Researcher: The target is a macroglobulin domain-containing protein from Bacteria candidate phyla, possibly a single domain of it: MGVGVALLMLAAVASAQDGFRVTHTADRSNPGQTRINGTVFNDNRLDAVDVYVTAEALDASGKTVARGIAFVSPSIASGRSASFSATVPTMPGATSYRARVSSFRFGAGLQSP

The starting binder is an antibody Fv: VH: QITLKESGPTLVKPTQTLTLTCTVSGFSLTKFPVHWIRQPPGKALEWLGVIMISGTTHYNAAFMSRLTITKDNSKNQVVLTMNNMDPVDTATYYCARNLPGVLPLGYWGQGTLVTVSS VL: DIQMTQSPSSLSASVGDRVTITCKASQDIENALAWYQQKPGKAPKLLIYDAKILHTGVPDRFSGSGYGTDFTFTISSLQPEDIATYFCQQEDLKVSTFGQGTKLEIK

In silico complex, binder last:
Amino acid sequence: MGVGVALLMLAAVASAQDGFRVTHTADRSNPGQTRINGTVFNDNRLDAVDVYVTAEALDASGKTVARGIAFVSPSIASGRSASFSATVPTMPGATSYRARVSSFRFGAGLQSP
Amino acid sequence: QITLKESGPTLVKPTQTLTLTCTVSGFSLTKFPVHWIRQPPGKALEWLGVIMISGTTHYNAAFMSRLTITKDNSKNQVVLTMNNMDPVDTATYYCARNLPGVLPLGYWGQGTLVTVSS
Amino acid sequence: DIQMTQSPSSLSASVGDRVTITCKASQDIENALAWYQQKPGKAPKLLIYDAKILHTGVPDRFSGSGYGTDFTFTISSLQPEDIATYFCQQEDLKVSTFGQGTKLEIK
Repeated sequence: MGVGVALLMLAAVASAQDGFRVTHTADRSNPGQTRINGTVFNDNRLDAVDVYVTAEALDASGKTVARGIAFVSPSIASGRSASFSATVPTMPGATSYRARVSSFRFGAGLQSP
Repeated sequence: QITLKESGPTLVKPTQTLTLTCTVSGFSLTKFPVHWIRQPPGKALEWLGVIMISGTTHYNAAFMSRLTITKDNSKNQVVLTMNNMDPVDTATYYCARNLPGVLPLGYWGQGTLVTVSS
Repeated sequence: DIQMTQSPSSLSASVGDRVTITCKASQDIENALAWYQQKPGKAPKLLIYDAKILHTGVPDRFSGSGYGTDFTFTISSLQPEDIATYFCQQEDLKVSTFGQGTKLEIK
């Protein structure tokens, strides 16, 4: 009698760019589609408006072989965060994933500490 | 079923303002941006602009001085306004939407031909 | 702005031929390229995105390849219904650019 335990290892990966930190995990449990779940942290002193994340599947040489986009939030206040979920096509040869803020604007008001 | 449909005048005189409406069905304007593209007869597709989920717009630089895109989420309508029309603006105008979660434009309206002449 | 240059601008081929169309981006766009088919009087129809992913329902005689600036679209065995103009497009969230098109005819 064997208990088949499919151990789904979710590794949290973080990146920093343009005053944002993005954490993510990849869920490959669905055939053909990999779900990238994560959080965008706005470490800027300004509110971020129209925040999008691009998630990318990378091959062993670091080339992008697939991508997905997610709308994160119409606004992420300075010092706050928002969660996102993006779907990336599952491609042969994908060995890693990355996620980063690919579009945003600063809000009209400046917030001084 | 996802549909987009362009409507508005088919004939506009030079200098007049064109207003076209894209009516969408099968999805919410709170969940997807909508693009406008045009095609002069026998010529290439020209991307005009996009209205984002938040209502923020981005325009092709060649048109931004006379182009406005707005929307009404509750009416499922996206409106293109283009001032100071000229005969070179004669084209089929399309609205389009991306595929879920990816960038390419998978859903297009049938298009509407707008002729600009005296 | 990124410019997309297609070649050839027109092409005539026989049923059963292998057809190849190229698209060159003025800047590195990684794999962010889509291919569309447009028949006279109709809206464009998406065939391929991310350079090589077939859209749902597209026959597997259509394929795409490339990365960076140089991209290729192939029809492995031309069918009569493939008469159309084909466009490449740089995929972008906020600004998008189409190639000038390649008109494909059956001889």

Where do they meet?

Modeller: Mostly along the target's strands and adjoining loops. Binder residues carry HC for heavy chain or LC for light chain, and numbering is sequential along each chain, not by an antibody scheme. CDR-H2 meets target D50, Y52 and F71, CDR-H3 lies against target I69, and CDR-L3 also reaches target Y52. The rest of the LC interface covers target K63, T64, R67, P89 and M91. All structures and binding outcomes here are computational estimates, and none has been measured.

Researcher: What does the framework mutation LC Y49->H do?

Modeller: It is predicted to be neutral. Either ring only grazes target P89, so little seems to depend on this side chain. A salt bridge appears between LC D50 and target R67, without a clear overall benefit. The starting design remains the parent sequence, meaning the best so far, on which each variant is built.

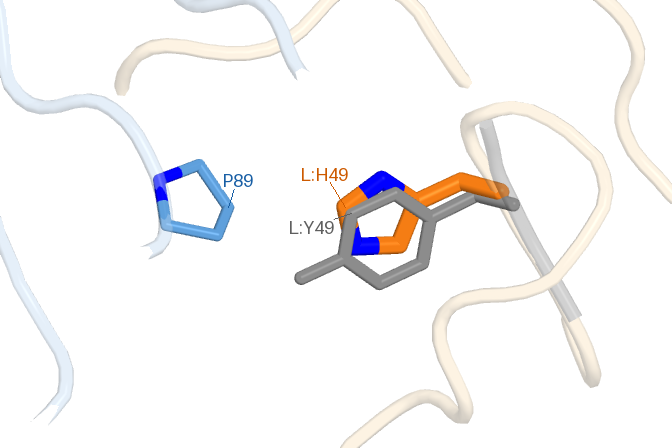
LC Y49->H near target P89, with the old side chain gray, the new one orange and target residues blue. In every panel, a dashed line is a polar contact in that particular model; only those that persist from model to model count as bonds in the text.

Researcher: And HC L103->R, in CDR-H3?

Modeller: Computed binding goes down. The leucine rests against target I69, whereas the arginine variant cannot be placed reliably. A long, charged side chain is probably a poor partner for that hydrophobic surface, so leucine stays.

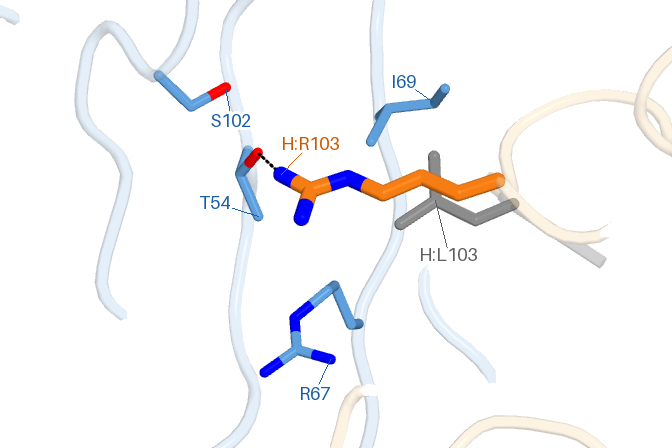
HC L103->R with target T54, R67, I69 and S102.

Researcher: What about HC G101->L in the same loop?

Modeller: The modelled interface deteriorates sharply. The glycine makes a backbone-to-backbone hydrogen bond with target I69, and with leucine no dependable pose emerges. Having no side chain, glycine may permit a close approach or a backbone shape that leucine cannot.

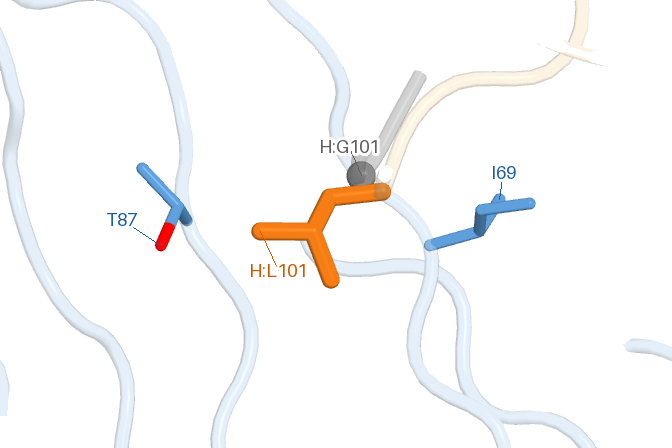
HC G101->L beside target I69 and T87.

Researcher: How does HC S54->N fare, in CDR-H2?

Modeller: It is predicted to be strongly deleterious. Serine hydrogen-bonds to target D50, while the variant's placement is uncertain. Asparagine can also donate hydrogen bonds, so its extra bulk is a likelier problem than its polarity.

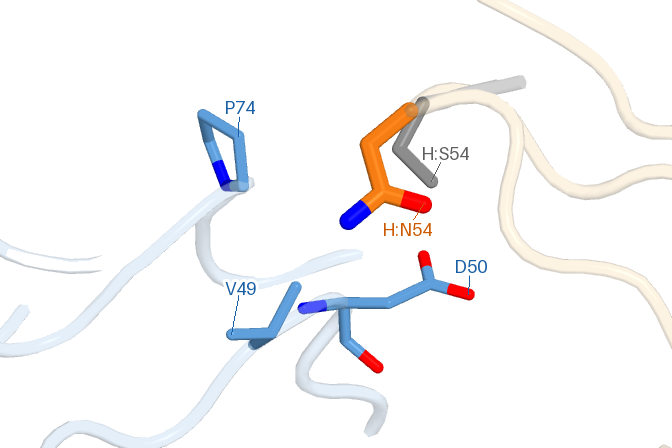
HC S54->N with target V49, D50 and P74.

Researcher: In CDR-L3, what comes of LC L93->I?

Modeller: Computed binding is about unchanged. Leucine lies against target Y52, and isoleucine keeps that contact while also reaching target S102 and S103. These equally sized hydrophobic residues appear to do much the same job, and the parent sequence is kept.

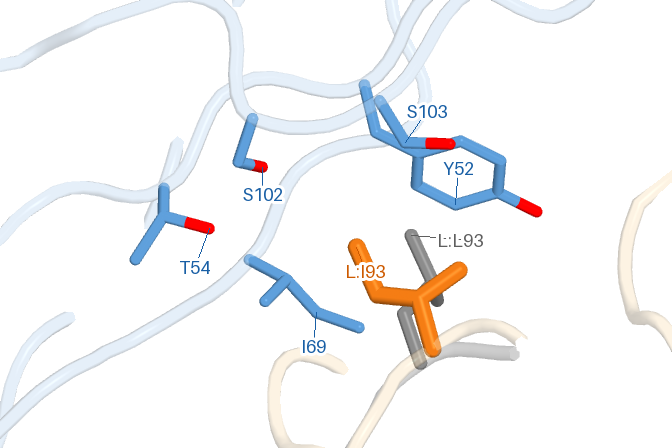
LC L93->I among target Y52, T54, I69, S102 and S103.

Researcher: And LC E30->N, in CDR-L1?

Modeller: The prediction is neutral. Glutamate forms a salt bridge with target R67 but also sits near the negative charge of target E56. Asparagine only skims target E56, T64 and R67. Losing an attraction and a repulsion together may roughly cancel, and the mutation is not carried forward.

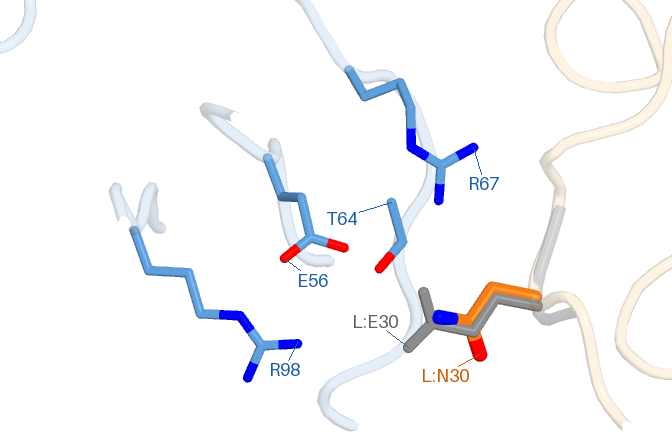
LC E30->N with target E56, T64, R67 and R98.

Researcher: Back in CDR-L3, what does LC L93->V give?

Modeller: The modelled interface deteriorates. Leucine's contact with target Y52 gives way to a complex with no trustworthy arrangement. Since isoleucine is tolerated, branching near the backbone is unlikely to be the cause. Valine, one carbon smaller, may simply fill the space too poorly.

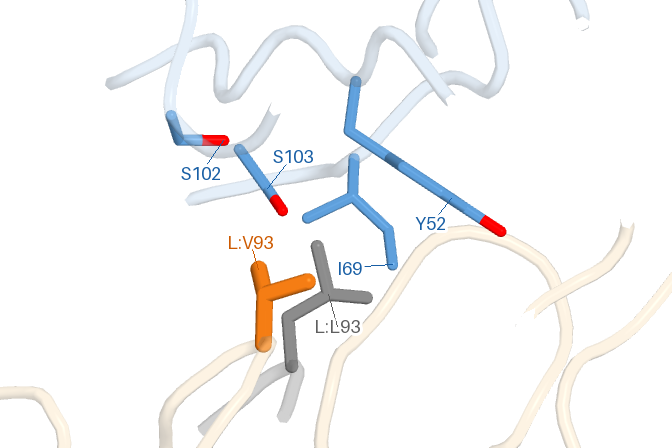
LC L93->V with target Y52, I69, S102 and S103.

Researcher: What happens with HC T56->K, in CDR-H2?

Modeller: Computed binding goes down steeply. Threonine hydrogen-bonds to target D50, and the lysine variant has no convincing pose. A positive charge might seem to suit an aspartate, but lysine is probably too long to reproduce that bond, and nearby target R105 could repel it.

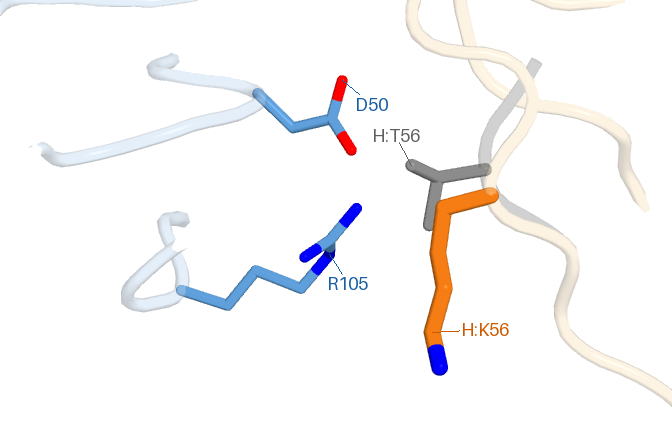
HC T56->K beside target D50 and R105.

Researcher: And HC I53->N in that loop?

Modeller: The modelled interface improves greatly. Isoleucine leans on target F71. Asparagine keeps that contact and also fits against target Y52, forming a hydrogen bond with it. Its neighbours engage target D50 more fully too: HC M52 packs against it, and the backbones of HC G55 and T56 hydrogen-bond to it. The compact polar side chain seems to help seat the whole loop. This variant becomes the parent sequence.

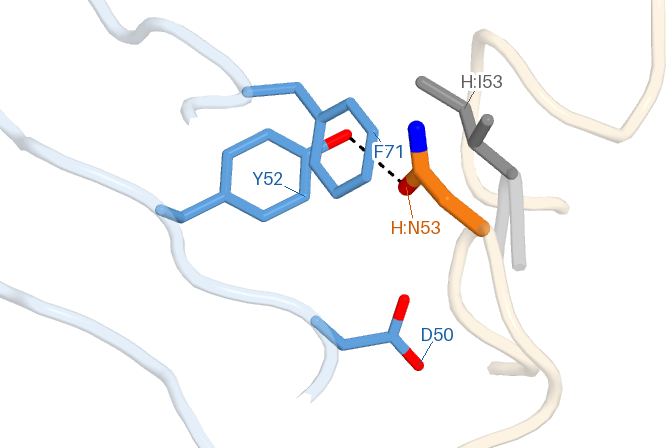
HC I53->N with target D50, Y52 and F71.

Researcher: On that background, what does HC N98->D do in CDR-H3?

Modeller: It is predicted to be highly deleterious. Both residues only brush target I69, and elsewhere LC Y67 loses its packing against target T64. Those contacts do not readily explain so large a drop. The new charge might disturb CDR-H3 itself, but that is conjecture.

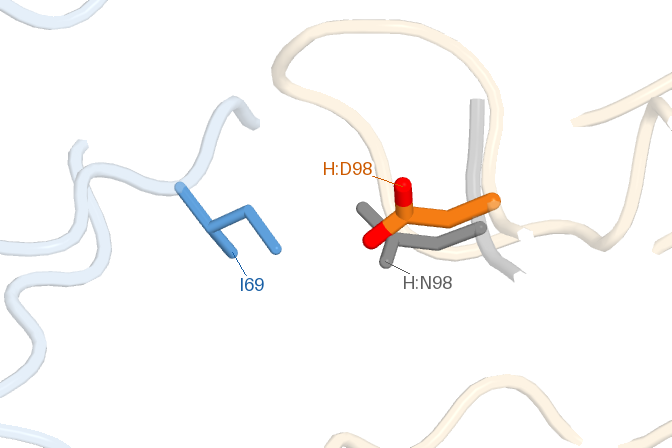
HC N98->D near target I69.

Researcher: How about HC T56->Q, in CDR-H2?

Modeller: Computed binding goes down. In the current parent sequence, threonine touches and hydrogen-bonds to both target D50 and R105, and its backbone bonds to that aspartate too. Glutamine retains only the packing against target R105. HC G55 also loses its backbone bond to target D50, and HC N53 its packing against target Y52. Together with lysine, this suggests that long side chains fit poorly where threonine holds a hydroxyl close to the backbone.

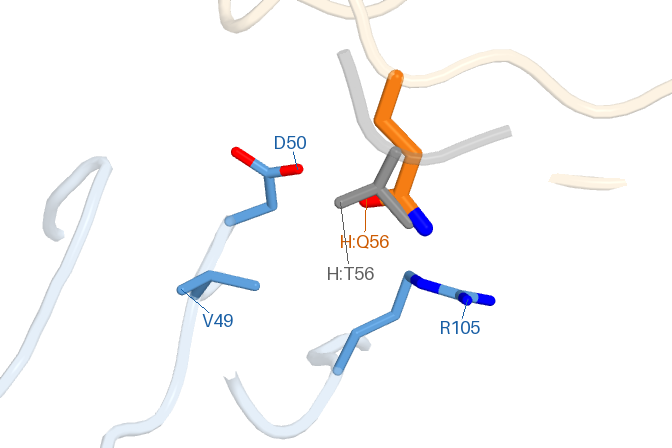
HC T56->Q with target V49, D50 and R105.

Researcher: What is the result for LC K94->S, in CDR-L3?

Modeller: The modelled interface deteriorates severely. Lysine lies along target S103, and the serine variant cannot be positioned with confidence. Serine may be too short to replace that contact, though this alone hardly accounts for the size of the effect. Lysine stays.

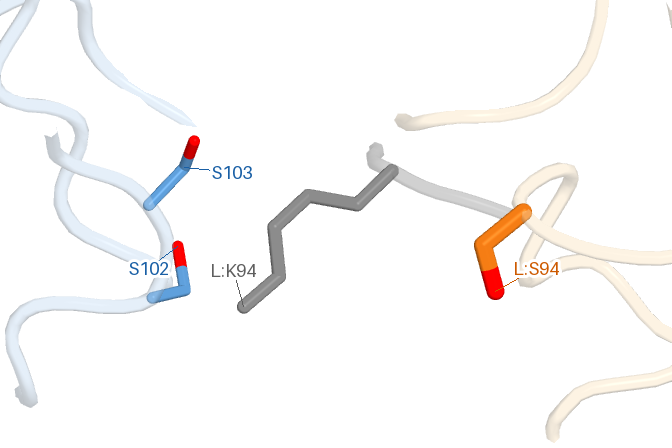
LC K94->S, laid onto the parent sequence's pose, with target S102 and S103.

Researcher: And HC H58->Y, in CDR-H2?

Modeller: That mutation is predicted to be beneficial. Histidine scarcely reaches target S103, whereas tyrosine hydrogen-bonds to the backbone of target F104. Its longer reach probably brings a hydroxyl to a partner that histidine cannot contact. It joins HC I53->N in the parent sequence.

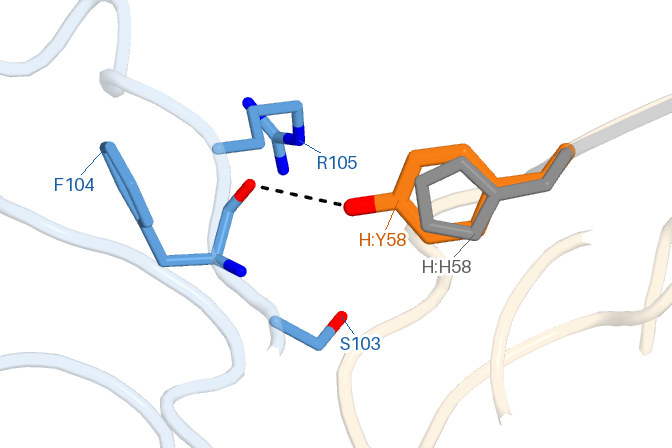
HC H58->Y beside target S103, F104 and R105.

Researcher: What does HC S54->A do in the same loop?

Modeller: Computed binding goes up. Alanine gives up serine's side-chain hydrogen bond to target D50 but keeps the backbone one, and it nestles against target P74. HC N53 also gains a backbone bond to target D50. With backbone groups serving the aspartate, the hydroxyl appears dispensable. Given the earlier asparagine variant, small size seems to matter more here than polarity. The parent sequence takes on this mutation.

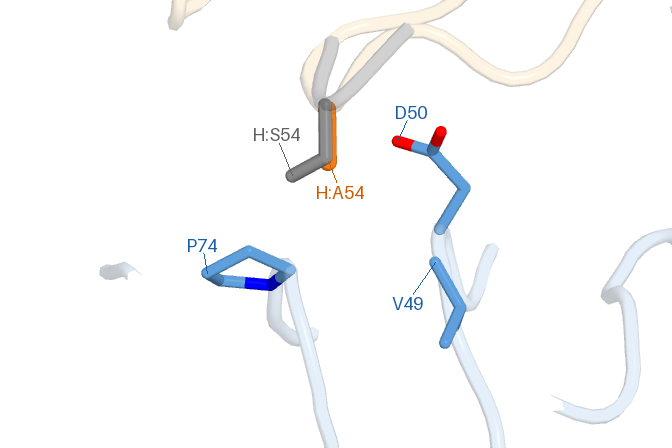
HC S54->A with target V49, D50 and P74.

Researcher: Next door, how does HC N53->F fare?

Modeller: It is predicted to be strongly deleterious. Phenylalanine contacts target Y52, F71, S73 and P74, but asparagine's hydrogen bond to target Y52 and its backbone bond to target D50 both disappear. HC P33 shifts from target Y52 to F71, and LC E91 gains a salt bridge with target R67. The added contacts apparently cannot replace the polar network, which fits isoleucine also faring much worse than asparagine. Asparagine is retained.

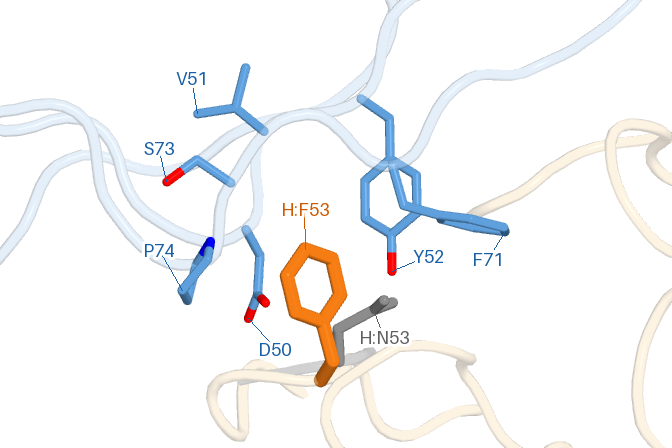
HC N53->F among target D50, V51, Y52, F71, S73 and P74.

Researcher: And LC I53->V, in CDR-L2?

Modeller: Computed binding holds roughly level. Isoleucine sits against target P89 and M91, while the shorter valine has no consistent target contact. LC N31 and LC D50 also lose hydrogen bonds to the backbones of target T64 and R67, respectively. The contacts do not explain why these losses cost so little. The parent sequence is unchanged.

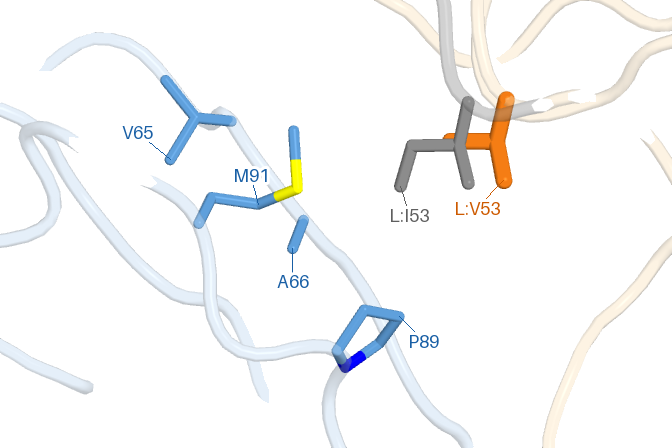
LC I53->V with target V65, A66, P89 and M91.

Researcher: Which design is best overall?

Modeller: The one carrying HC I53->N, HC S54->A and HC H58->Y, all in CDR-H2. Its computed binding is far better than the starting design's, and its interface is predicted with confidence. Its sequence is: VH: QITLKESGPTLVKPTQTLTLTCTVSGFSLTKFPVHWIRQPPGKALEWLGVIMNAGTTYYNAAFMSRLTITKDNSKNQVVLTMNNMDPVDTATYYCARNLPGVLPLGYWGQGTLVTVSS VL: DIQMTQSPSSLSASVGDRVTITCKASQDIENALAWYQQKPGKAPKLLIYDAKILHTGVPDRFSGSGYGTDFTFTISSLQPEDIATYFCQQEDLKVSTFGQGTKLEIK

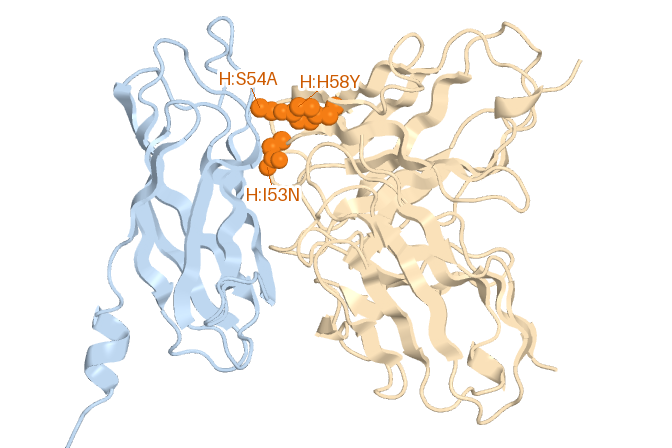
The whole final complex, with the target pale blue, the binder pale orange and side chains that differ from the start as orange spheres.

Researcher: So what does this target want from a binder?

Modeller: The predictions favor a CDR-H2 that surrounds target D50 with backbone hydrogen bonds from HC positions 53 to 56. That goes with a compact polar asparagine at HC 53 for target Y52, a small alanine at HC 54 beside target P74, and threonine at HC 56 for target D50 and R105. Tyrosine at HC 58 extends the interface to the backbone of target F104.

Elsewhere they favor glycine at HC 101 and hydrophobic leucine at HC 103 against target I69, with leucine or isoleucine at LC 93 against target Y52. They also favor keeping HC N98 and LC K94, for less clear reasons. LC positions 30, 49 and 53 tolerate the substitutions tried, without gain.

The changes to avoid, on these predictions, are hydrophobic bulk at HC 53, larger side chains at HC 54, 56 and 101, aspartate at HC 98, arginine at HC 103, and shorter side chains at LC 93 and 94.